The binder covers a surface made mostly of β-strands, where exposed tryptophan, methionine and valine side chains lie among charged ones and loops form the rim. This surface belongs to a C-type lysozyme inhibitor domain-containing protein from Marivivens, and the binder is a nanobody. All structures and binding outcomes here are computed, and none has been checked by experiment.

Target sequence: MRIAAALLALLPATGQAAGLSHSIYICDREIKLDVVYVQSDGPDQAIVMAEGHIAMLSAVPSSEGKRYRNSPVASDYVWWVKDREAMLGWYDAATGNEAVVYQSCNRVSTE

Starting nanobody: QVQLVESGGGLVQTGGSLRLSCAASGRTSSVNIMGWFRQAPGKEREFVSSIMWKKGFAFYANSVKGRFTISRDNAKNTVYLQMNSLKAEDTAVYYCAAGNVGPGTVNSEDIYSYWGQGTQVTVSS

This is the structural model for those sequences.
């Protein structure tokens, strides 16, 4: 929340940050997640604040929706988005397994 | 009570492709995830891929990412596994599985309550 807001506040004064947006999701048990999407010449990125941590995740190939994960093969969150729906997962690099953290997240606002 | 029937297995050379199908019937609204496991001779059954039925979120084992694609046809209650760039190591009996995922690991056999009979995939060099 604070970090996503701070990132938006740091946009250049010219105000044409067309590649940056902030979305709020309501997930399981009404937990609020702030996600900042960053679009650039490289892979799109999602900055996800979850469970007291900040995860900087890069877009990877996905057959449906968009999937974002940490580029190194370390354990970290995985963010999956399709339309207004999303899911937060966790990737365990030691086993190669994925787990569901929040099964159902729904976008309630952008910016 | 969900019944799963696999088809599409067979013999193929290294580098080839196969498409597996799994038709679900019965109380299919009682499951939210379907997918594939495989078991090679002398090995434990291992996760291959699964897809959340309504939302289409797909999961893949590291060994098949980029080569296999899972999809589903909700109208036909059918899940497909497109297998490309097949390797000898892909030789196994492939089982369709269906179950319910909540918070927790997607790769665990524990969440899959229903299983098909299996279909043999053999990749020869």
């Amino acid at each position: 929340m604070r970090i996503a807001a701070a990132l938006l506040a740091l946009l250049p004064a010219t105000g044409q940050a067309a590649g940056l947006s902030h979305s709020i999701y309501i997930c399981d048990r009404e937990i609020k997640l702030d996600v900042v999407y960053v679009q650039s010449d490289g892979p799109d990125q999602a900055i996800v604040m979850a469970e007291g941590h900040i995860a900087m995740l890069s877009a990877v190939p996905s057959s449906e929706g968009k999937r974002y994960r940490n580029s190194p093969v370390a354990s970290d969150y995985v963010w999956w988005v399709k339309d207004r729906e999303a899911m937060l997962g966790w990737y365990d690099a030691a086993t190669g397994n994925e787990a569901v953290v929040y099964q159902s997240c729904n976008r309630v606002s952008t910016e | 009570q969900v019944q799963l029937v696999e088809s599409g297995g067979g013999l193929v050379q290294t580098g080839g492709s196969l498409r597996l199908s799994c038709a679900a019937s019965g109380r299919t609204s009682s499951v939210n995830i379907m997918g594939w496991f495989r078991q090679a001779p002398g090995k434990e059954r291992e996760f291959v891929s699964s897809i959340m039925w309504k939302k289409g979120f797909a999961f893949y084992a590291n060994s098949v990412k980029g080569r296999f694609t899972i999809s589903r046809d909700n109208a036909k209650n059918t899940v497909y596994l497109q297998m490309n760039s097949l390797k000898a190591e892909d030789t196994a009996v492939y089982y369709c599985a269906a179950g319910n995922v909540g918070p927790g690991t997607v790769n665990s056999e524990d969440i899959y309550s229903y299983w098909g009979q299996g279909t043999q995939v053999t990749v020869s060099s």

Residues are numbered sequentially along each chain, not by an antibody scheme. Each step makes one or more swaps in the reference, the best nanobody up to that point.

## Step 1

Q: Is the variant with K55->R and S113->D predicted to bind worse than the reference?

A: No, they are comparable, so neither swap is kept. In CDR2, K55 only skims the target, whereas arginine forms a salt bridge with target E85 and a hydrogen bond to target S104. Position 113 in CDR3 makes no lasting contact either way. Extra polar contacts need not bring a net gain.

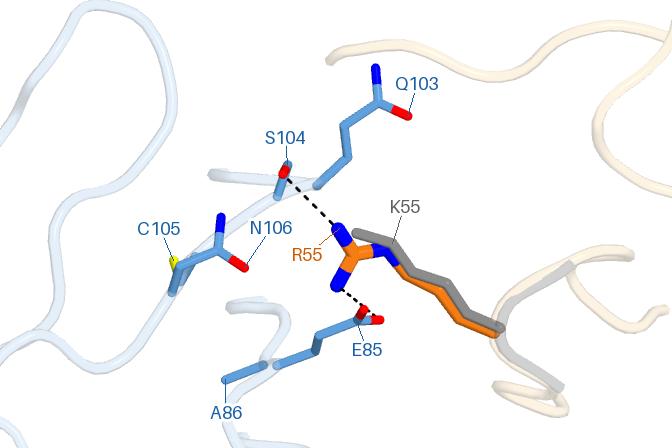
K55->R near target E85, Q103 and S104, with the old side chain in gray, the new one in orange and target residues in blue. These views use one predicted model apiece and draw its polar contacts as dashes; a bond that most other predictions lack is treated as absent in the text.

## Step 2

Q: In the computational model, does G104->M tighten or loosen the complex?

A: It loosens the complex and is dropped. G104 in CDR3 hydrogen-bonds to target V100, backbone to backbone. With methionine, the model cannot place the binder reliably, so the cause is uncertain, though a long side chain may fit poorly here.

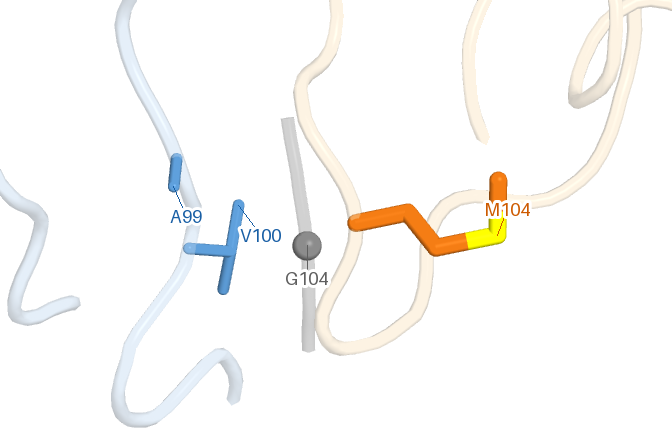
G104->M beside target A99 and V100.

## Step 3

Q: Is the variant with N32->D and P103->S predicted to be a stronger binder?

A: Yes, much stronger, and it becomes the reference. Position 32 in CDR1 still only grazes target Q103, and binder position 103 in CDR3 stays in light contact with target V100 and V101, now also brushing R29. Elsewhere, the binder's G102 backbone gains a hydrogen bond to target Q103, binder F57 trades target A86 for K82, and binder A58 loses its bond to target R67. Removing proline may let CDR3 settle better, but neither swap can be credited alone.

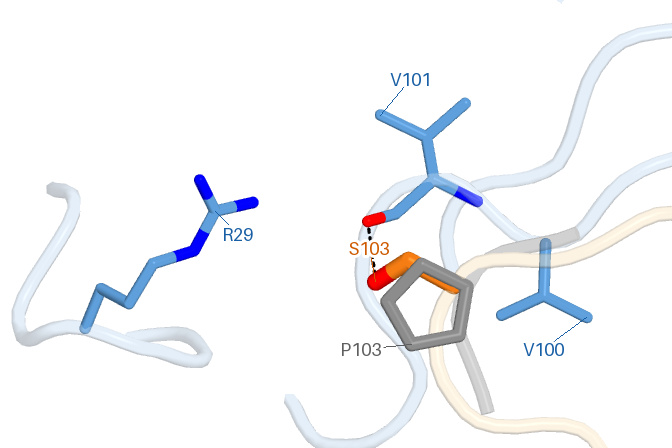
P103->S near target R29, V100 and V101.

## Step 4

Q: Does the modelled G104->R variant hold on to the target more tightly?

A: Seemingly not; its grip loosens, and glycine stays. Arginine preserves the backbone bond with target V100 but adds no contact, and binder G102 loses its bond to target Q103. The long side chain may disturb the loop.

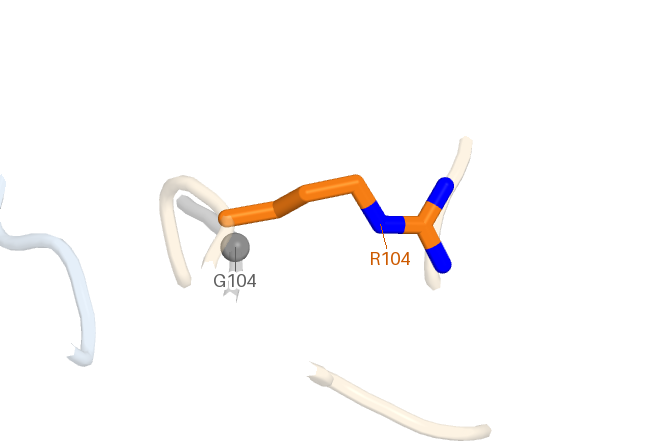
G104->R, with no target residue close enough to be drawn.

## Step 5

Q: Is the V101->T variant expected to bind worse than the reference?

A: Yes, worse, so it is set aside. The binder's V101 in CDR3 rests against target V100 and Q103. Threonine, similar in shape but polar, exchanges that packing for a hydrogen bond to Q103, and the binder's G102 bond disappears. Nonpolar contact appears to be worth more here.

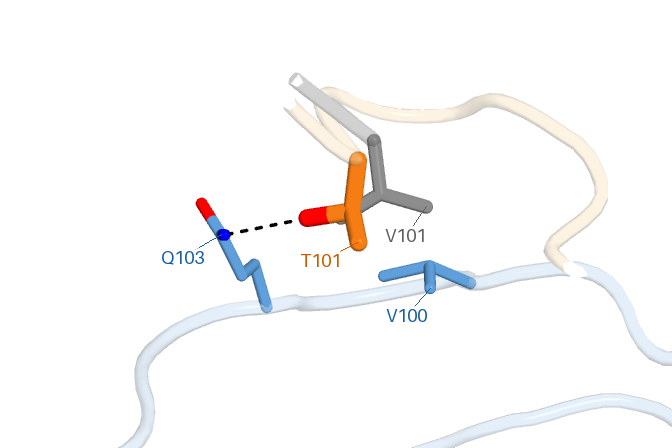
V101->T beside target V100 and Q103.

## Step 6

Q: In the model, do D32->N and M52->W together tighten or loosen the complex?

A: They loosen it greatly, and both are discarded. Asparagine turns a faint contact with target Q103 into a hydrogen bond, and tryptophan in CDR2 touches target M87 and Q103 just as methionine does. Binder G102 loses its bond to Q103. Crowding by the larger ring or loss of the negative charge could be responsible.

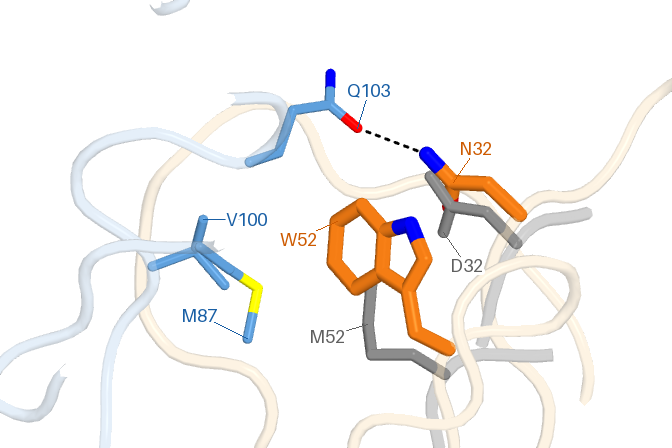
M52->W and D32->N near target M87, V100 and Q103.

## Step 7

Q: Is the D32->F variant a stronger binder in the prediction?

A: No, far weaker, and aspartate stays. D32 lightly touches target Q103, while phenylalanine finds no stable partner. So small a loss hardly explains the drop; perhaps a bulky nonpolar ring upsets the arrangement of the binder's loops.

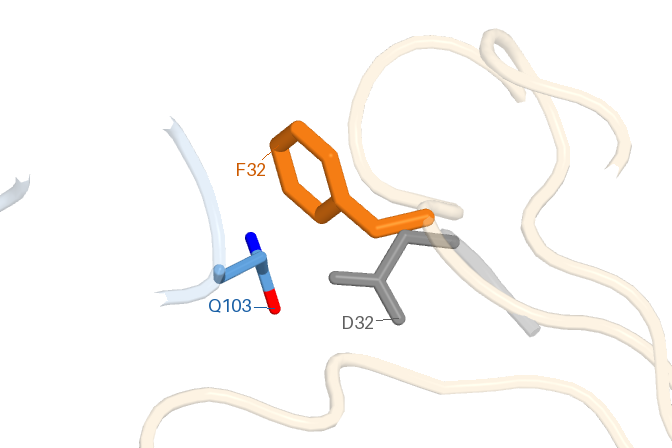
D32->F near target Q103.

## Step 8

Q: With S103->P and G104->A, does the modelled binder hold on more tightly?

A: Seemingly not; its grip loosens sharply, and the reference stands. Proline keeps only the faint contact with target V100, losing R29 and V101, while alanine retains the backbone bond with V100. Binder A58 regains its bond to target R67, but binder G102 loses its bond to target Q103. Both swaps restrict the backbone, and either or both may strain CDR3.

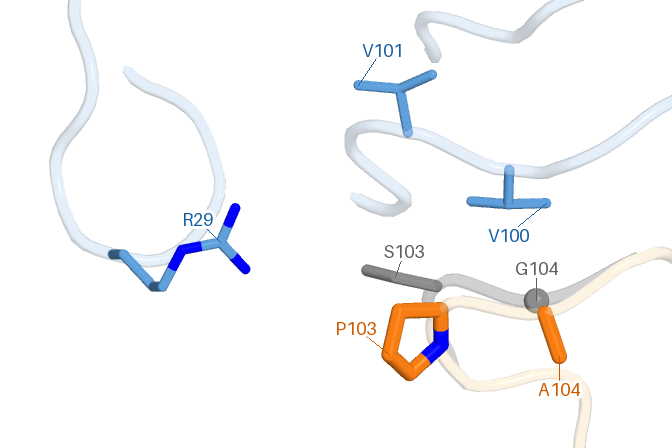
G104->A and S103->P near target R29, V100 and V101.

## Step 9

Q: Is the K55->M variant predicted to bind worse than the reference?

A: No, it is better, and it becomes the reference. Lysine here lies against target E85. Methionine contacts both K82 and E85, and the neighbouring binder K54 forms a salt bridge with E85. An uncharged chain probably suits the hydrocarbon stems of these target residues and avoids placing a positive charge near K82.

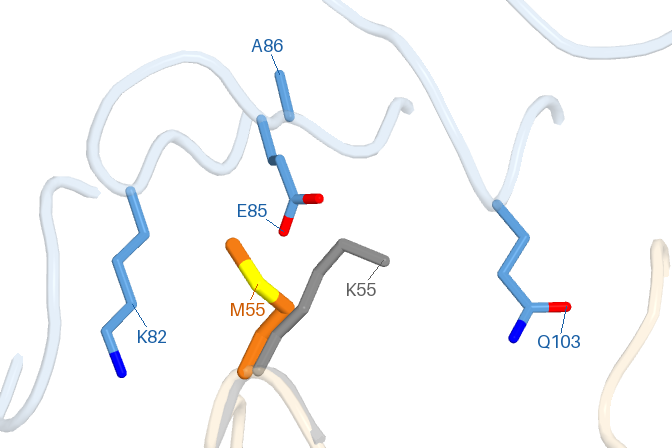
K55->M near target K82, E85, A86 and Q103.

## Step 10

Q: Now that M55 is in place, does G104->R tighten or loosen the computed complex?

A: It loosens the complex and is again dropped. The backbone bond with target V100 survives and no other contact changes, so the contacts do not explain the result.

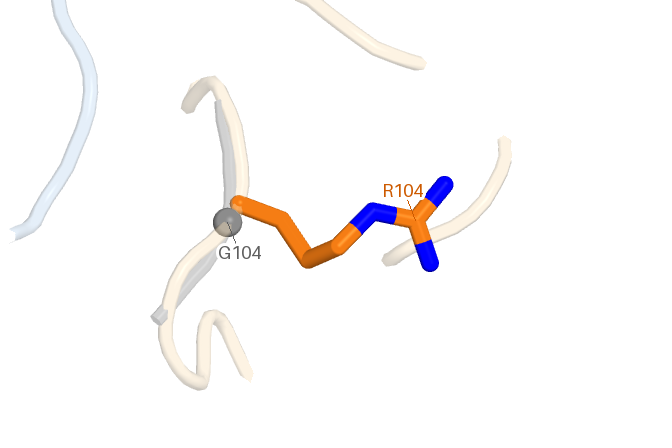
G104->R, with no target residue near enough to appear.

## Step 11

Q: Is the T105->Y variant expected to be a stronger binder?

A: Yes, stronger, and it becomes the reference. T105 in CDR3 reaches only target N97, whereas tyrosine spreads over D92, N97, E98 and A99. Binder S103 also settles against target V101. The broad ring seems to cover enough surface to outweigh the contacts with target E98 that are lost: packing by binder V106 and a hydrogen bond from binder N107.

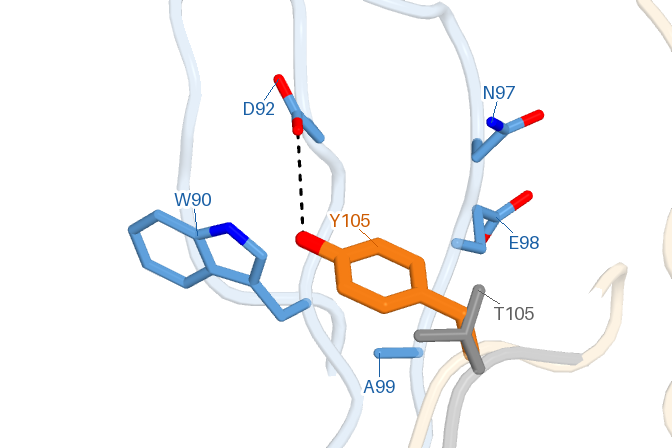
T105->Y among target W90, D92, N97, E98 and A99.

## Step 12

Q: Does the modelled F59->D variant grip the target more tightly?

A: Seemingly not; its grip loosens greatly, and the swap is rejected. F59 in CDR2 sits against target W80, M87 and E98. Aspartate offers only a hydrogen bond to the E98 backbone, and other contacts rearrange. It probably leaves a hydrophobic patch uncovered while bringing negative charge near a glutamate.

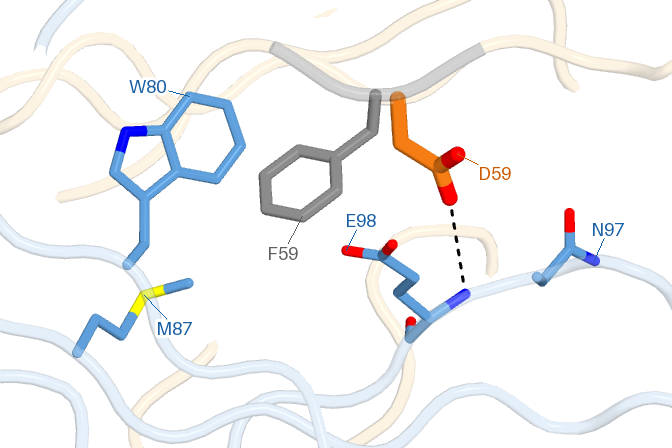
F59->D near target W80, M87, N97 and E98.

## Step 13

Q: Is the variant with A58->Y and S103->Y predicted to bind worse?

A: No, it is comparable, and neither swap is kept. A58 in CDR2 hardly reaches target W80, while tyrosine contacts W80 and E64 and hydrogen-bonds to S63. Binder Y103 touches target V101 as serine does. Binder F59 loses contact with W80, which may cancel the gains.

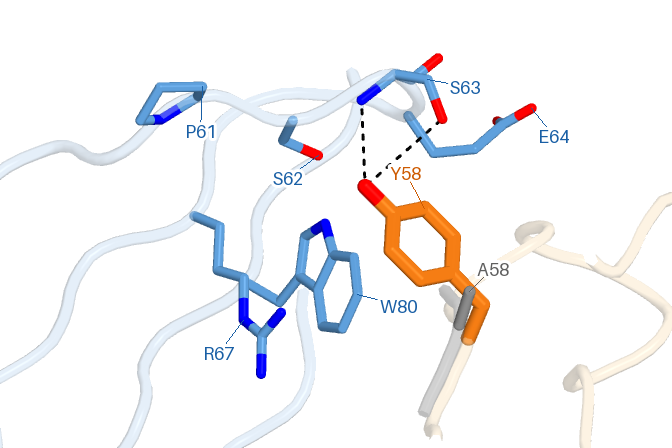
A58->Y near target S63, E64, R67 and W80.

## Step 14

Q: In the model, does N107->S tighten or loosen the complex?

A: Neither; it is essentially unchanged, and asparagine stays. N107 in CDR3 leans on target N97, which the shorter serine only brushes, and binder S103 slips off target V101. These contacts seem to contribute little.

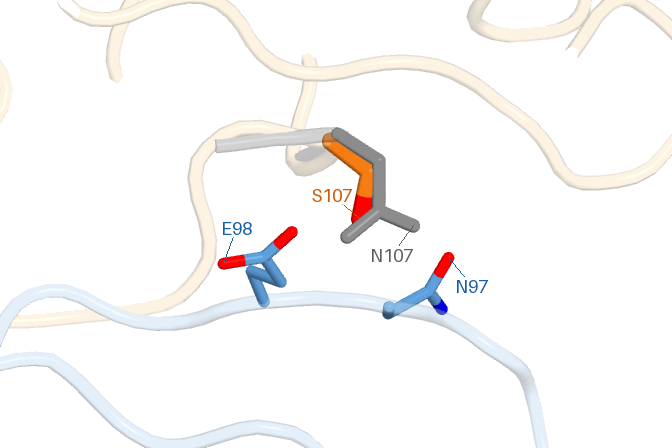
N107->S beside target N97 and E98.

## Step 15

Q: Is the G56->N variant predicted to be a stronger binder?

A: No, weaker, so glycine stays. G56 in CDR2 just grazes target E64, while asparagine presses against it and adds a hydrogen bond. Despite some gains elsewhere, binder K54 loses its salt bridge with target E85, and binder M55 and F57 leave target K82. Glycine may allow the loop shape that supports those contacts.

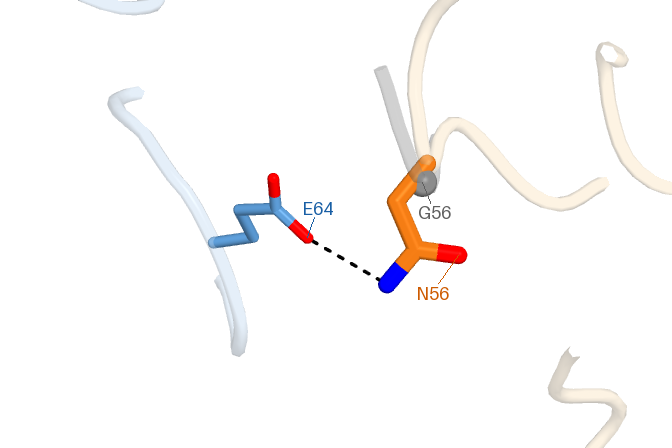
G56->N beside target E64.

## Step 16

Q: Does the modelled D32->T variant hold on more tightly?

A: Seemingly not; its grip stays similar, and the reference stands. In this reference, D32 hydrogen-bonds to target Q103. Threonine does too and adds packing, while binder N100 gains a bond to Q103 and binder M52 loses contact with it. A small polar residue seems sufficient, even without a charge.

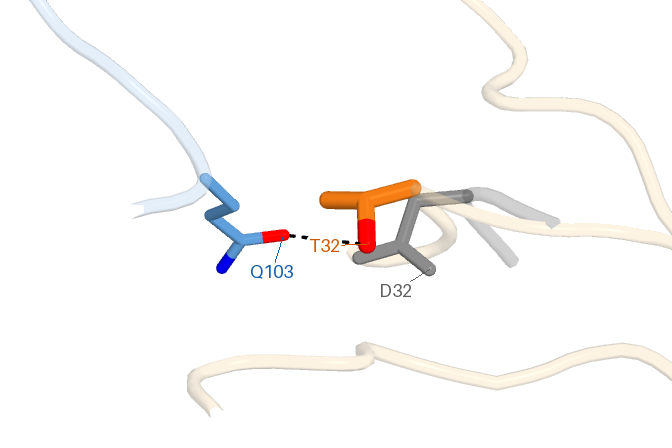
D32->T beside target Q103.

## Step 17

Q: Is the G104->N variant expected to bind worse than the reference?

A: No, they are comparable, and glycine is retained. The backbone bond with target V100 persists. Binder S103 exchanges packing on target V101 for a bond to its backbone, and binder F59 loses target M87. Asparagine is shorter than methionine or arginine and readily adopts glycine-like backbone shapes, which may explain the tolerance.

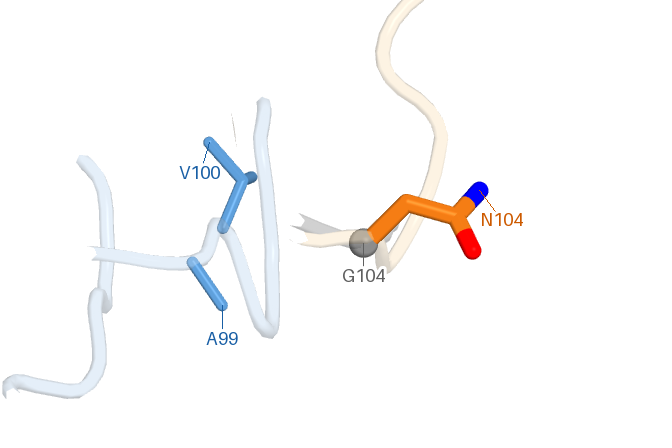
G104->N beside target A99 and V100.

## What the target wants

The best design is the one from step 11. It carries N32->D, K55->M, P103->S and T105->Y and is predicted to bind far better than the start, with a confidently modelled interface.

Final nanobody: QVQLVESGGGLVQTGGSLRLSCAASGRTSSVDIMGWFRQAPGKEREFVSSIMWKMGFAFYANSVKGRFTISRDNAKNTVYLQMNSLKAEDTAVYYCAAGNVGSGYVNSEDIYSYWGQGTQVTVSS

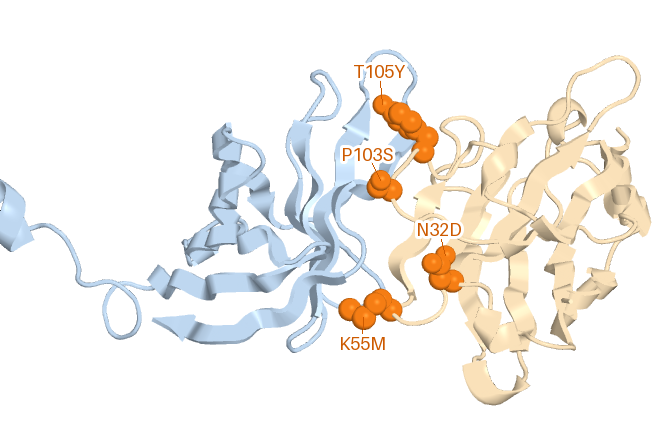
The final complex, with the target in pale blue, the binder in pale orange and side chains that differ from the start as orange spheres.

In CDR2, the predictions favor nonpolar cover for the target's strands. Binder F57 and F59 lie over target W80 and M87, with binder M52 also on M87. Position 55 does best with uncharged methionine against target K82 and E85, leaving the salt bridge to binder K54, and position 56 favors glycine over asparagine.

In CDR3, binder G104 and V106 bond through their backbones with target V100 and E98. The predictions favor nonpolar valine at binder position 101, glycine or asparagine at 104, and a broad tyrosine at 105 over target D92 and N97 to A99. Serine at binder position 103 arrives in a favored pair of swaps, so its own contribution is unresolved. In CDR1, position 32 suits a small polar side chain, aspartate or threonine, facing target Q103.

The predictions argue against a bulky ring at binder position 32, long side chains at 104, and giving up nonpolar packing at 59 or 101 for a hydrogen bond.